# Reading a nanobody interface on a two-helix target

The surface to keep in mind is formed by two helices of the target. One presents Met6, Leu7, Val10, Tyr13, Arg14 and Val17; the other presents Met63, Glu67, Leu70 and Leu71, then runs into a loop with Asp72 and Asp73. It is a greasy groove with one prominent positive charge, Arg14, and an acidic rim. The target is a PCRF domain-containing protein from Chloroflexota, possibly shown as a single domain.

Target sequence: MSSDDMLDQVQHYRSIVATYEQLRQEINKLLMKYGGGTENMPAEDLQRYRKLAHERDEIASEMRWLEQQLLDDDNEV

The binder is a nanobody, which meets the target mainly through three loops, CDR1, CDR2 and CDR3. In the starting design, binder Leu33 and Leu50 sit over the groove, Arg56 and Lys54 face the acidic rim, and Phe100 and Phe105 reach toward target Tyr13.

Starting binder sequence: EVQLVESGGGVVQPGGSLRLSCAASGSIISRYLMAWYRQAPGKQRELVALINMKGRTDSADSVKGRFTISRVNAKDTVYLQMNSLRPEDTALYYCYMLEFGSLSFEDYWGQGTLVTVSS

This is the structural model for those sequences.
């Protein structure tokens, strides 16, 4: 597939790393606002936390896949 | 402190050749994906060629067959051999070094070396 190109994979990896770090920072800010956990979060913020955590996990899965492609796809020379 | 220093740029006529070098200090390049980017006036920086930790290479369609990236890990040096140069290859060429794995990311950029292709 055209998206399996190593150049495209590096460019994609670099772009989603930024998104991953943004999500981590947003999650941390939300947790620290309520003492580091979710038990004191109002319903609106708890819903936002769960959405952010889900998005972070999806991005993490993509990053792991790209890391494998950039290392595991080569033929021995 | 990690530093990347490019050299080998210059002025060359169309059809000519240049070999760029990127010397790394403060790091061991064998652990990194290495690449060359270029930025022409008025354009965005674009990825030109890369070489991964196992020595596999890839390059942009616009330079395929003309540019070859290589690495000599014992010298902590990456090269870009540029043949059949065209005026559109005129750009500032940057060495780039990338470490990734375990959801972590570190990258480094050189200062760039200027390549001018003109008659």
């Amino acid at each position: 597939m055209s998206s399996d190109d190593m150049l495209d994979q590096v460019q994609h990896y670099r772009s989603i790393v930024a998104t991953y770090e943004q999500l981590r920072q947003e999650i941390n800010k939300l947790l620290m606002k309520y003492g580091g956990g979710t038990e004191n979060m109002p319903a609106e913020d708890l819903q936002r936390y769960r959405k952010l955590a889900h998005e972070r996990d999806e991005i993490a899965s993509e990053m792991r896949w790209l890391e494998q492609q950039l290392l595991d796809d080569d033929n021995e020379v | 402190e990690v530093q990347l220093v490019e050299s080998g740029g210059g002025v060359v006529q169309p059809g000519g050749s240049l070999r760029l070098s990127c010397a790394a200090s403060g790091s061991i390049i064998s652990r990194y994906l290495m690449a060359w980017y270029r930025q022409a006036p008025g354009k965005q920086r674009e990825l030109v060629a890369l070489i991964n930790m196992k020595g596999r290479t890839d390059s942009a369609d616009s330079v395929k067959g003309r540019f070859t990236i290589s690495r000599v890990n014992a010298k902590d040096t990456v090269y870009l051999q540029m043949n059949s140069l065209r005026p559109e290859d005129t750009a500032l060429y940057y060495c780039y070094m990338l470490e990734f794995g375990s959801l972590s990311f570190e990258d480094y950029w050189g200062q760039g070396t200027l390549v001018t292709v003109s008659s």

Numbering is sequential along each chain, not an antibody scheme. Every structure and every binding outcome here is a computed estimate, and only experiments could confirm it. Each variant is built from the baseline, meaning the best design so far, and replaces it only if predicted to bind better.

## CDR3 over Tyr13 and Glu67

The first variant is S30N + E99Q + S102T + F105Y. In the baseline, Ser30 and Glu99 have no steady target contact, Ser102 grazes target Glu67, and Phe105 lies against target Tyr13, Arg14 and Val17. Binding to the target is examined, and the predicted result is a gain over the baseline, so all four mutations carry forward. Tyr105 keeps its three neighbours, while Thr102 loses its light touch. Elsewhere, binder Arg31 now forms salt bridges with target Glu67 and Asp73. Those new charge pairs probably help, but they cannot be assigned to any one mutation.

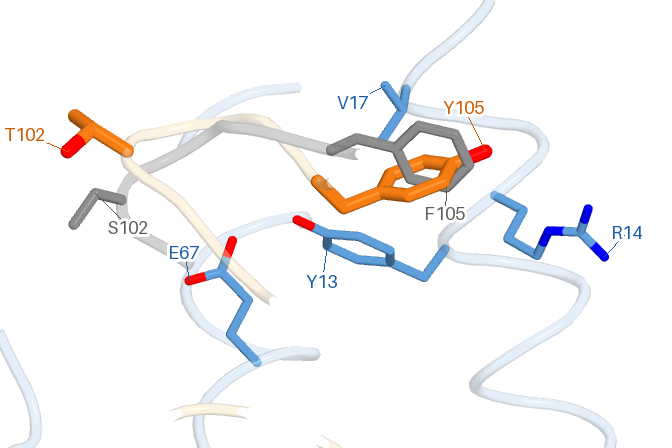
Close-up of F105Y and S102T, with target residues Tyr13, Arg14, Val17 and Glu67. Only one of the repeated predictions is pictured each time, with dashes for its possible hydrogen bonds; the description keeps to bonds found in a majority of the models.

Next comes L33Y + N52D + Y96R + F100L. Leu33 contacts target Val10 and Leu70; Asn52 hydrogen-bonds to the backbone of target Leu70 and to Asp72; Tyr96 stacks up against and hydrogen-bonds to target Arg14; Phe100 fills the space between target Tyr13, Glu67, Leu70 and Leu71. For binder against target, the prediction is a large regression from the baseline, which stays. The model gives no trustworthy placement, so new contacts cannot be read. A plausible inference is charge repulsion: Asp52 would face target Asp72, and Arg96 would face target Arg14.

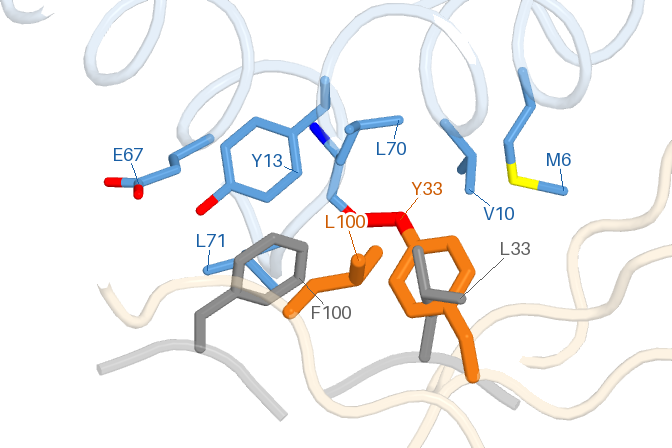
Close-up of F100L and L33Y, with target residues Met6, Val10, Tyr13, Glu67, Leu70 and Leu71.

F100S + Y105V then trims two aromatic residues. Phe100 has the four neighbours just described, and Tyr105 touches target Tyr13, Arg14 and Val17. The binder's grip on the target is predicted to be loosened, and the baseline stays. Ser100 keeps only a hydrogen bond to target Glu67, and Val105 loses Arg14. The likely reason is lost aromatic surface, though the two changes are not separated.

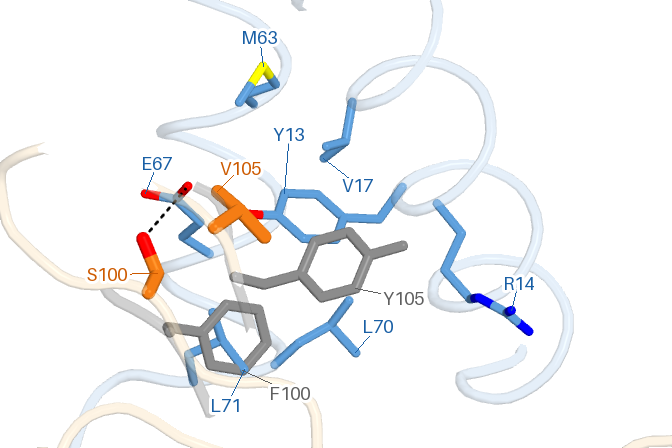
Close-up of Y105V and F100S, with target residues Tyr13, Arg14, Val17, Met63, Glu67, Leu70 and Leu71.

The variant T57S + G101L changes two lightly placed residues: Thr57 grazes target Met6, and Gly101 grazes target Glu67. The predicted verdict is stabilizing for binding, and both mutations join the baseline. Ser57 and Leu101 make the same light contacts as before, while binder Leu98 newly reaches target Arg14. These contacts explain little of the gain.

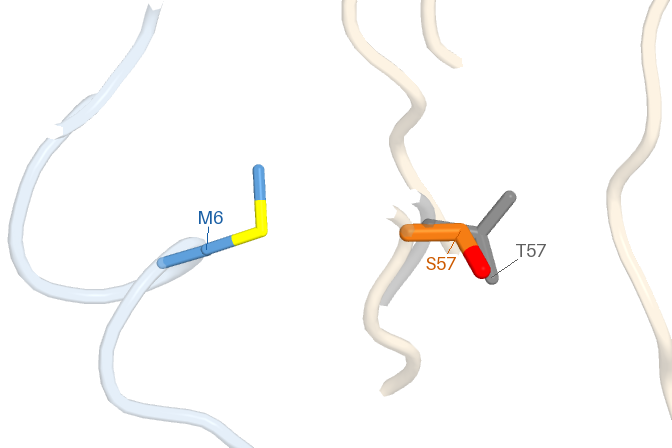
Close-up of T57S, with target residue Met6.

## CDR1 and CDR2 along the acidic rim

Now R31L + L50Y + R56H + L101I. Arg31 pairs with target Glu67 and covers Leu71; Leu50 contacts target Met6, Leu7 and Val10; Arg56 contacts Met6 and hydrogen-bonds to the backbone of target Gln69; Leu101 grazes Glu67. Predicted affinity is greatly decreased relative to the baseline, which stays. Leu31 keeps Leu71 but not the salt bridge, Tyr50 keeps only Met6, His56 shifts to target Asp72, and Ile101 touches nothing steadily. Losing a positive charge beside Glu67 probably contributes.

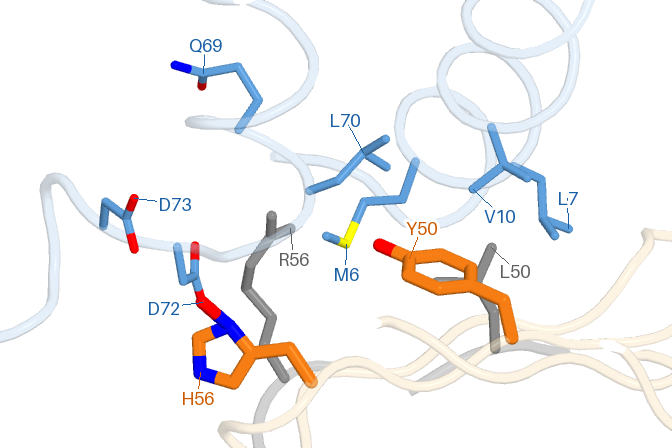
Close-up of R56H and L50Y, with target residues Met6, Leu7, Val10, Gln69, Leu70, Asp72 and Asp73.

R31V + K54G + S57I + D58F is evaluated next. Arg31 has the contacts above, Lys54 lies against target Asp72, Ser57 grazes Met6, and Asp58 touches target Ser3, Met6 and Leu7 while hydrogen-bonding to the backbone of Met6. The resulting binder is predicted to be much looser than the baseline, which stays. Again the modelled placement is too uncertain to read. Two positive charges have left an acidic surface, a likely part of the problem.

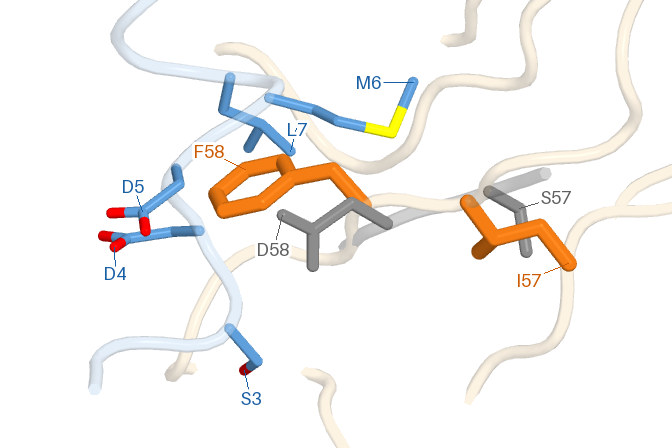
Close-up of D58F and S57I, with the variant laid onto the earlier design's pose and target residues Ser3, Asp4, Asp5, Met6 and Leu7.

In L50V + S57F + Y96K + S104N, Leu50 starts on target Met6, Leu7 and Val10, Ser57 grazes Met6, Tyr96 hydrogen-bonds to target Arg14, and the backbone of Ser104 hydrogen-bonds to target Tyr13. Binding is examined, and the predicted result is a large loss relative to the baseline, which stays. Val50 gives up Val10, Phe57 still only grazes Met6, and Asn104 loses its bond. Lys96 now sits near Arg14, where two positive charges should repel.

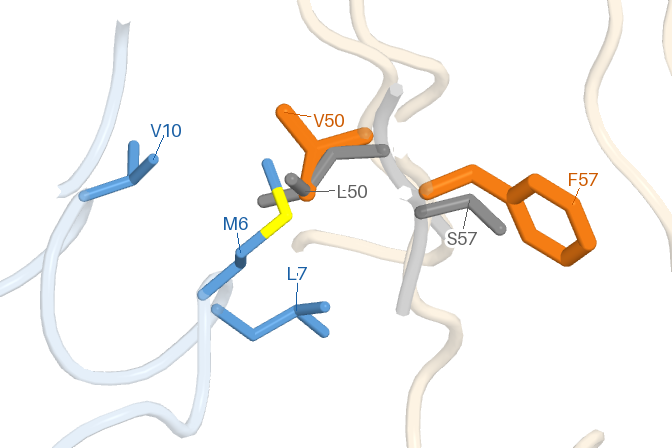
Close-up of L50V and S57F, with target residues Met6, Leu7 and Val10.

R31L + Y96S is a smaller set. Arg31 holds target Glu67 and Leu71, and Tyr96 hydrogen-bonds to target Arg14. For binder against target, the prediction is a severe regression from the baseline, which stays. No dependable placement emerges. The changes remove a charge and an aromatic ring, either of which could matter.

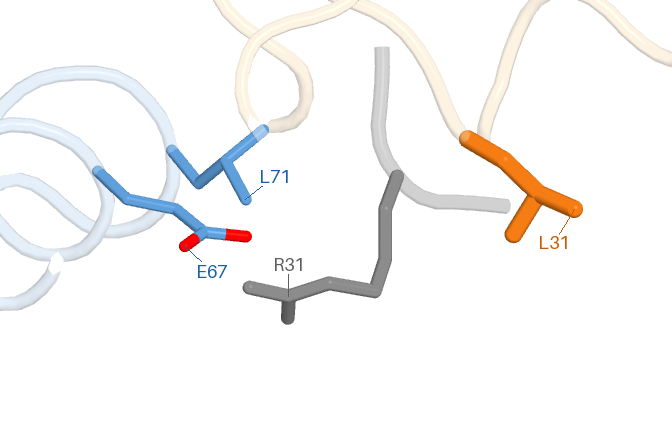
Close-up of R31L, with the variant laid onto the earlier design's pose and target residues Glu67 and Leu71.

With R31K + L33F + L50Y + D58Y, the old residues are Arg31 on target Glu67 and Leu71, Leu33 on Val10 and Leu70, Leu50 on Met6, Leu7 and Val10, and Asp58 on Ser3, Met6 and Leu7, with its hydrogen bond to the backbone of Met6. The grip on the target is predicted to be loosened, and the baseline stays. Lys31 preserves both contacts. Phe33 loses Leu70; Tyr50 loses Leu7 but gains Leu70, including a hydrogen bond to its backbone; Tyr58 loses Leu7 and its hydrogen bond. Binder Arg56 also lets go of Met6 and Gln69, perhaps because the added bulk disturbs its surroundings.

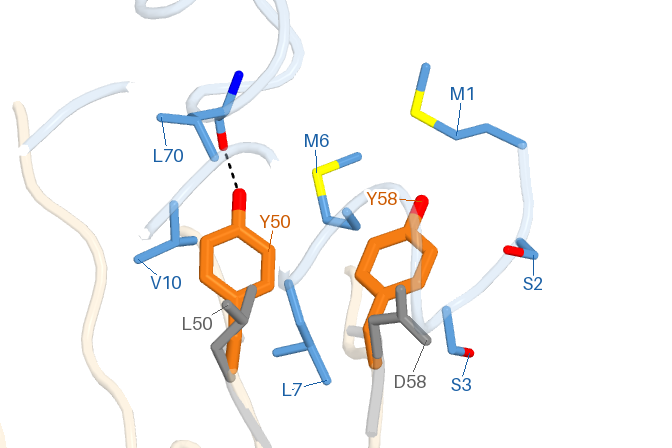
Close-up of D58Y and L50Y, with target residues Met1, Ser2, Ser3, Met6, Leu7, Val10 and Leu70.

## CDR3 beside Arg14 and Tyr20

Y96W + S104G returns to CDR3. Tyr96 hydrogen-bonds to target Arg14, and the backbone of Ser104 hydrogen-bonds to target Tyr13. The predicted verdict is stabilizing for binding, and both mutations enter the baseline. Trp96 gives up the hydrogen bond but covers target Val10 and Arg14; Gly104 keeps its backbone bond; binder Tyr105 gains a hydrogen bond to Arg14. Tryptophan's larger aromatic surface is a reasonable explanation, though Gly104 arrives with it.

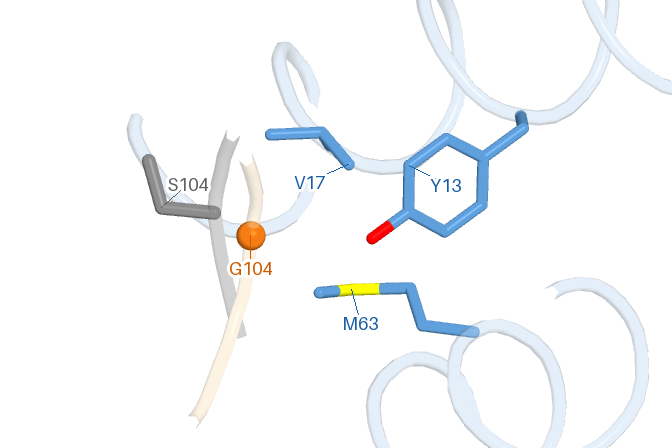
Close-up of S104G, with target residues Tyr13, Val17 and Met63.

Y32N + T102P works at the margins: Tyr32 grazes target Leu71, and Thr102 has no steady contact. Predicted affinity is about matched to the baseline, which stays. Asn32 still grazes Leu71 and Pro102 still touches nothing, consistent with positions that carry little of the interface.

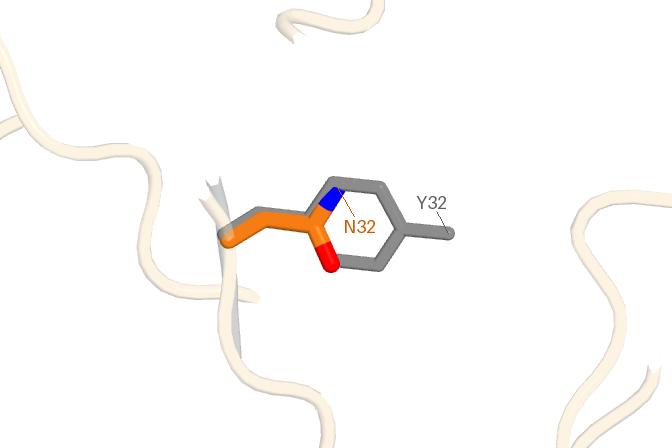
Close-up of Y32N, with no target residue close enough to be drawn.

S59P + F100I + L101K + D107M alters four sites. Ser59 grazes target Leu7, Phe100 contacts Tyr13, Glu67, Leu70 and Leu71, Leu101 grazes Glu67, and Asp107 forms a salt bridge with target Arg14. The resulting binder is predicted to be looser than the baseline, which stays. Pro59 touches nothing steadily, Ile100 loses Tyr13 and Leu70, Lys101 still only grazes Glu67, and Met107 touches Arg14 without a charge to pair. The missing salt bridge may be part of the cost.

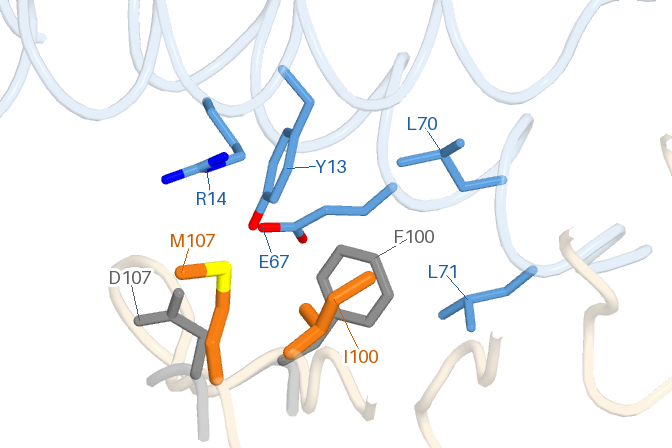
Close-up of F100I and D107M, with target residues Tyr13, Arg14, Glu67, Leu70 and Leu71.

S59F + L103K pairs a grazing residue, Ser59 near target Leu7, with Leu103, which contacts target Tyr20 and Met63. Binding is examined, and the predicted result is a loss relative to the baseline, which stays. Phe59 still merely grazes Leu7, and Lys103 has no steady contact. A charged side chain probably suits this largely nonpolar spot poorly.

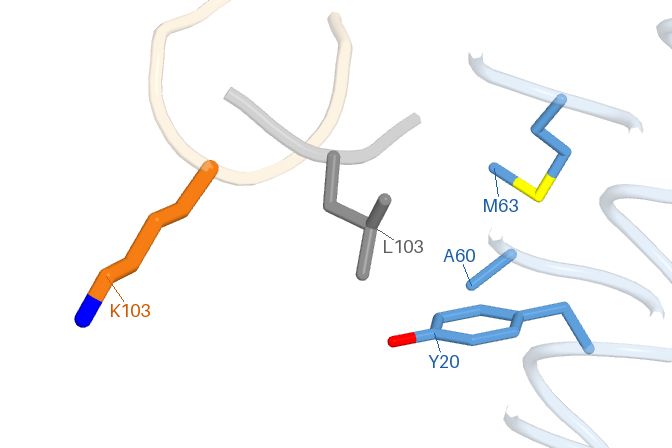
Close-up of L103K, with target residues Tyr20, Ala60 and Met63.

N52S + L103I revisits that spot. Asn52 contacts target Met6 and hydrogen-bonds to Asp72 and to the backbone of Leu70; Leu103 contacts Tyr20 and Met63. For binder against target, the prediction is roughly no change from the baseline, which stays. Ser52 only grazes Met6 and Leu70, and Ile103 keeps Tyr20 alone. The contacts suggest a cost that the prediction does not show.

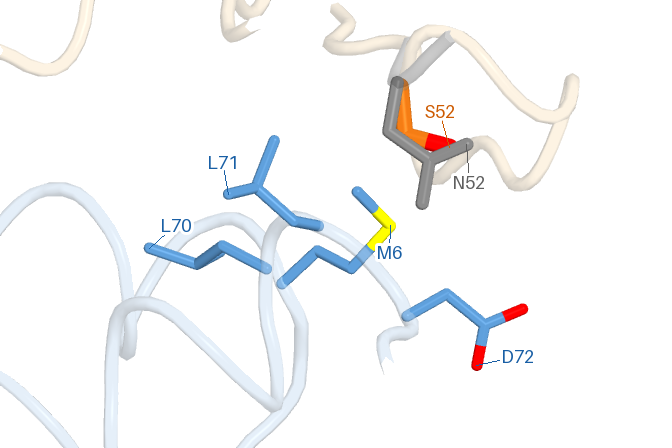
Close-up of N52S, with target residues Met6, Leu70, Leu71 and Asp72.

## CDR2 and the tip of CDR3

R56Y + S57G + D58T + G104N starts from Arg56, which contacts target Met6, forms a salt bridge with Asp72 and hydrogen-bonds to the backbone of Gln69. Ser57 grazes Met6, Asp58 contacts Met6 and Leu7 but lies near the like-charged target Asp4, and the backbone of Gly104 hydrogen-bonds to Tyr13. The grip is predicted to be loosened, and the baseline stays. Tyr56 only grazes Met6, Gly57 touches nothing, Thr58 gains hydrogen bonds to Ser3, and Asn104 loses its backbone bond. The lost charge pair at position 56 is a likely contributor.

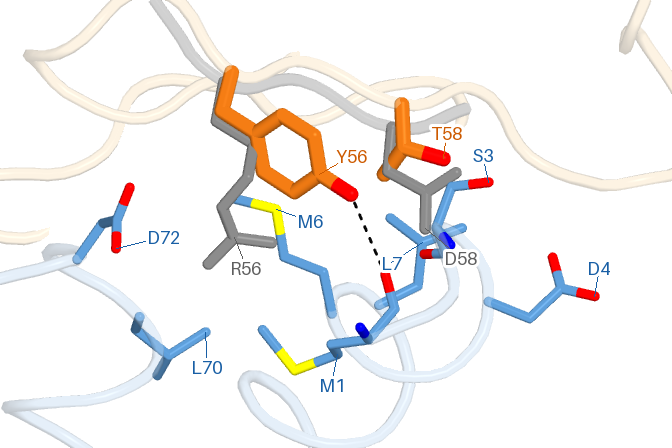
Close-up of D58T and R56Y, with target residues Met1, Ser3, Asp4, Met6, Leu7, Leu70 and Asp72.

In R56Q + S59P + L101G + G104R, Arg56 and Gly104 begin with the contacts just given, while Ser59 grazes target Leu7 and Leu101 grazes Glu67. The predicted verdict is strongly destabilizing for binding, and the baseline stays. Gln56 hydrogen-bonds to Asp72 but, being uncharged, cannot form the salt bridge. Pro59 still grazes Leu7; Gly101 and Arg104 have no steady contact.

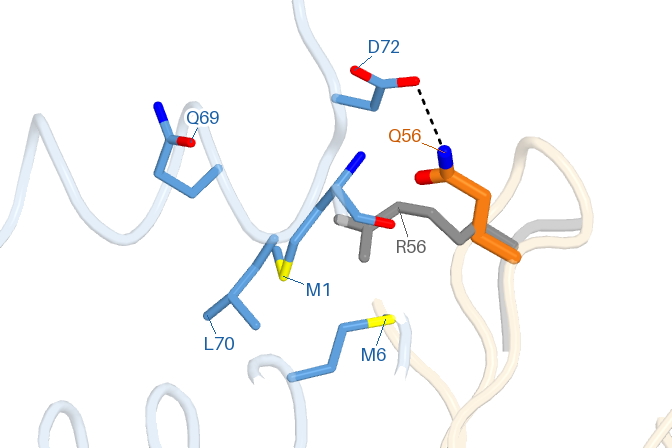
Close-up of R56Q, with target residues Met1, Met6, Gln69, Leu70 and Asp72.

D58T + G104F again changes Asp58, close to target Asp4, and Gly104, bonded through its backbone to target Tyr13. Predicted affinity is decreased relative to the baseline, which stays. Thr58 hydrogen-bonds to the backbone of Ser3 and keeps Met6 and Leu7, yet Phe104 only grazes Tyr13 and Met63. Bulk at position 104 may cost the backbone bond.

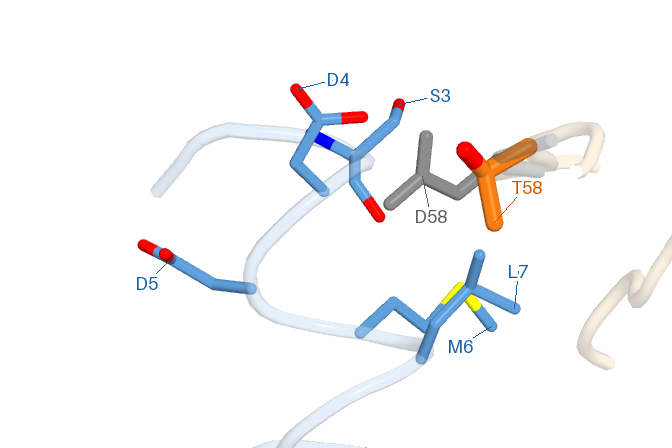
Close-up of D58T, with target residues Ser3, Asp4, Asp5, Met6 and Leu7.

L103M + Y105F changes Leu103, on target Tyr20 and Met63, and Tyr105, which contacts Tyr13, Arg14 and Val17 and hydrogen-bonds to Arg14. The resulting binder is predicted to be looser than the baseline, which stays. Met103 keeps only Tyr20, and Phe105 loses Arg14 entirely. Phenylalanine lacks the hydroxyl needed for that hydrogen bond, a probable factor.

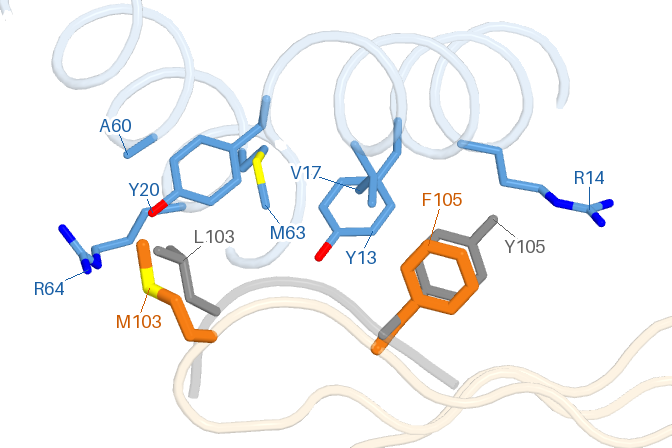
Close-up of Y105F and L103M, with target residues Tyr13, Arg14, Val17, Tyr20, Ala60, Met63 and Arg64.

L33I + L98I + Q99I + T102P involves Leu33 on target Val10 and Leu70, Leu98 on Arg14, and two residues without steady contacts, Gln99 and Thr102. Binding is examined, and the predicted result is a loss relative to the baseline, which stays. Ile33 loses Val10, Ile98 moves from Arg14 to Tyr13, and Ile99 and Pro102 remain without contacts. Isoleucine's different shape may fit less well here.

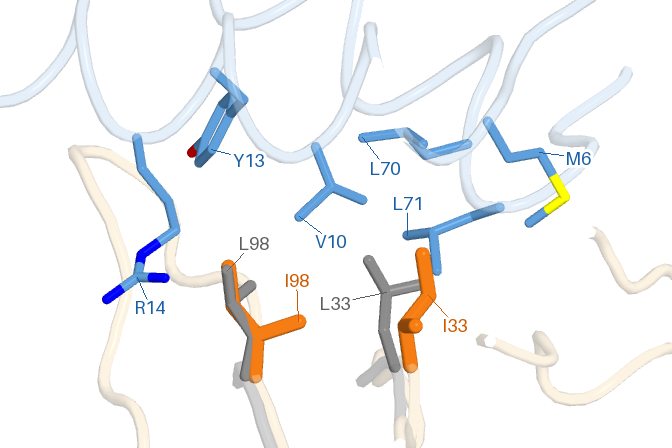
Close-up of L33I and L98I, with target residues Met6, Val10, Tyr13, Arg14, Leu70 and Leu71.

The overall best is therefore the design that gained Y96W + S104G. It is predicted to bind far better than the start, through an interface modelled with moderate confidence.

Final binder sequence: EVQLVESGGGVVQPGGSLRLSCAASGSIINRYLMAWYRQAPGKQRELVALINMKGRSDSADSVKGRFTISRVNAKDTVYLQMNSLRPEDTALYYCWMLQFLTLGYEDYWGQGTLVTVSS

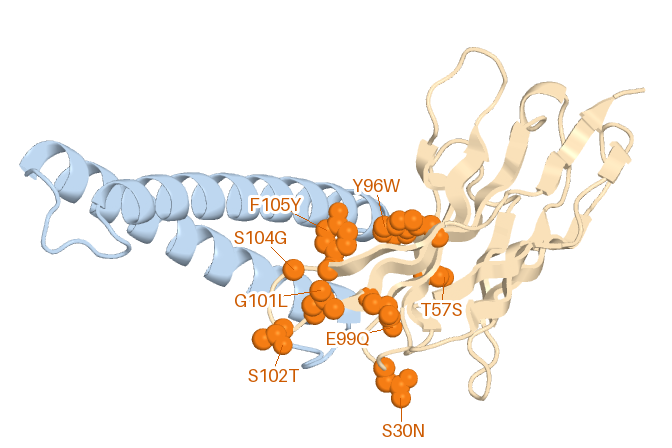
The whole final complex, with the target pale blue, the binder pale orange, and the side chains that differ from the start as orange spheres.

## What this target wants from a binder

Every variant combines mutations, so these lessons are leanings, not isolated effects.

Over the groove, the predictions favor keeping leucine at binder positions 33 and 50 and phenylalanine at 100; every replacement tried there belongs to a weaker variant. Near target Arg14, they favor tryptophan at 96, tyrosine at 105 and the acid Asp107. Lysine or arginine at 96 is best avoided.

Along the acidic rim, they favor positive charge: Arg31, Lys54 and Arg56. Lysine at 31 keeps the contacts, but its variant still loses, so it is unproven as a substitute. At 52, aspartate appears in a much weaker variant, while serine appears in one at parity.

Position 103 favors a nonpolar side chain: isoleucine passes without predicted cost, whereas lysine and methionine sit in weaker variants. Position 104 favors small glycine, whose backbone reaches target Tyr13. Asp58 is a puzzle, since it lies near target Asp4 yet no variant replacing it improves. Positions 32 and 102 seem tolerant, and offer little to gain.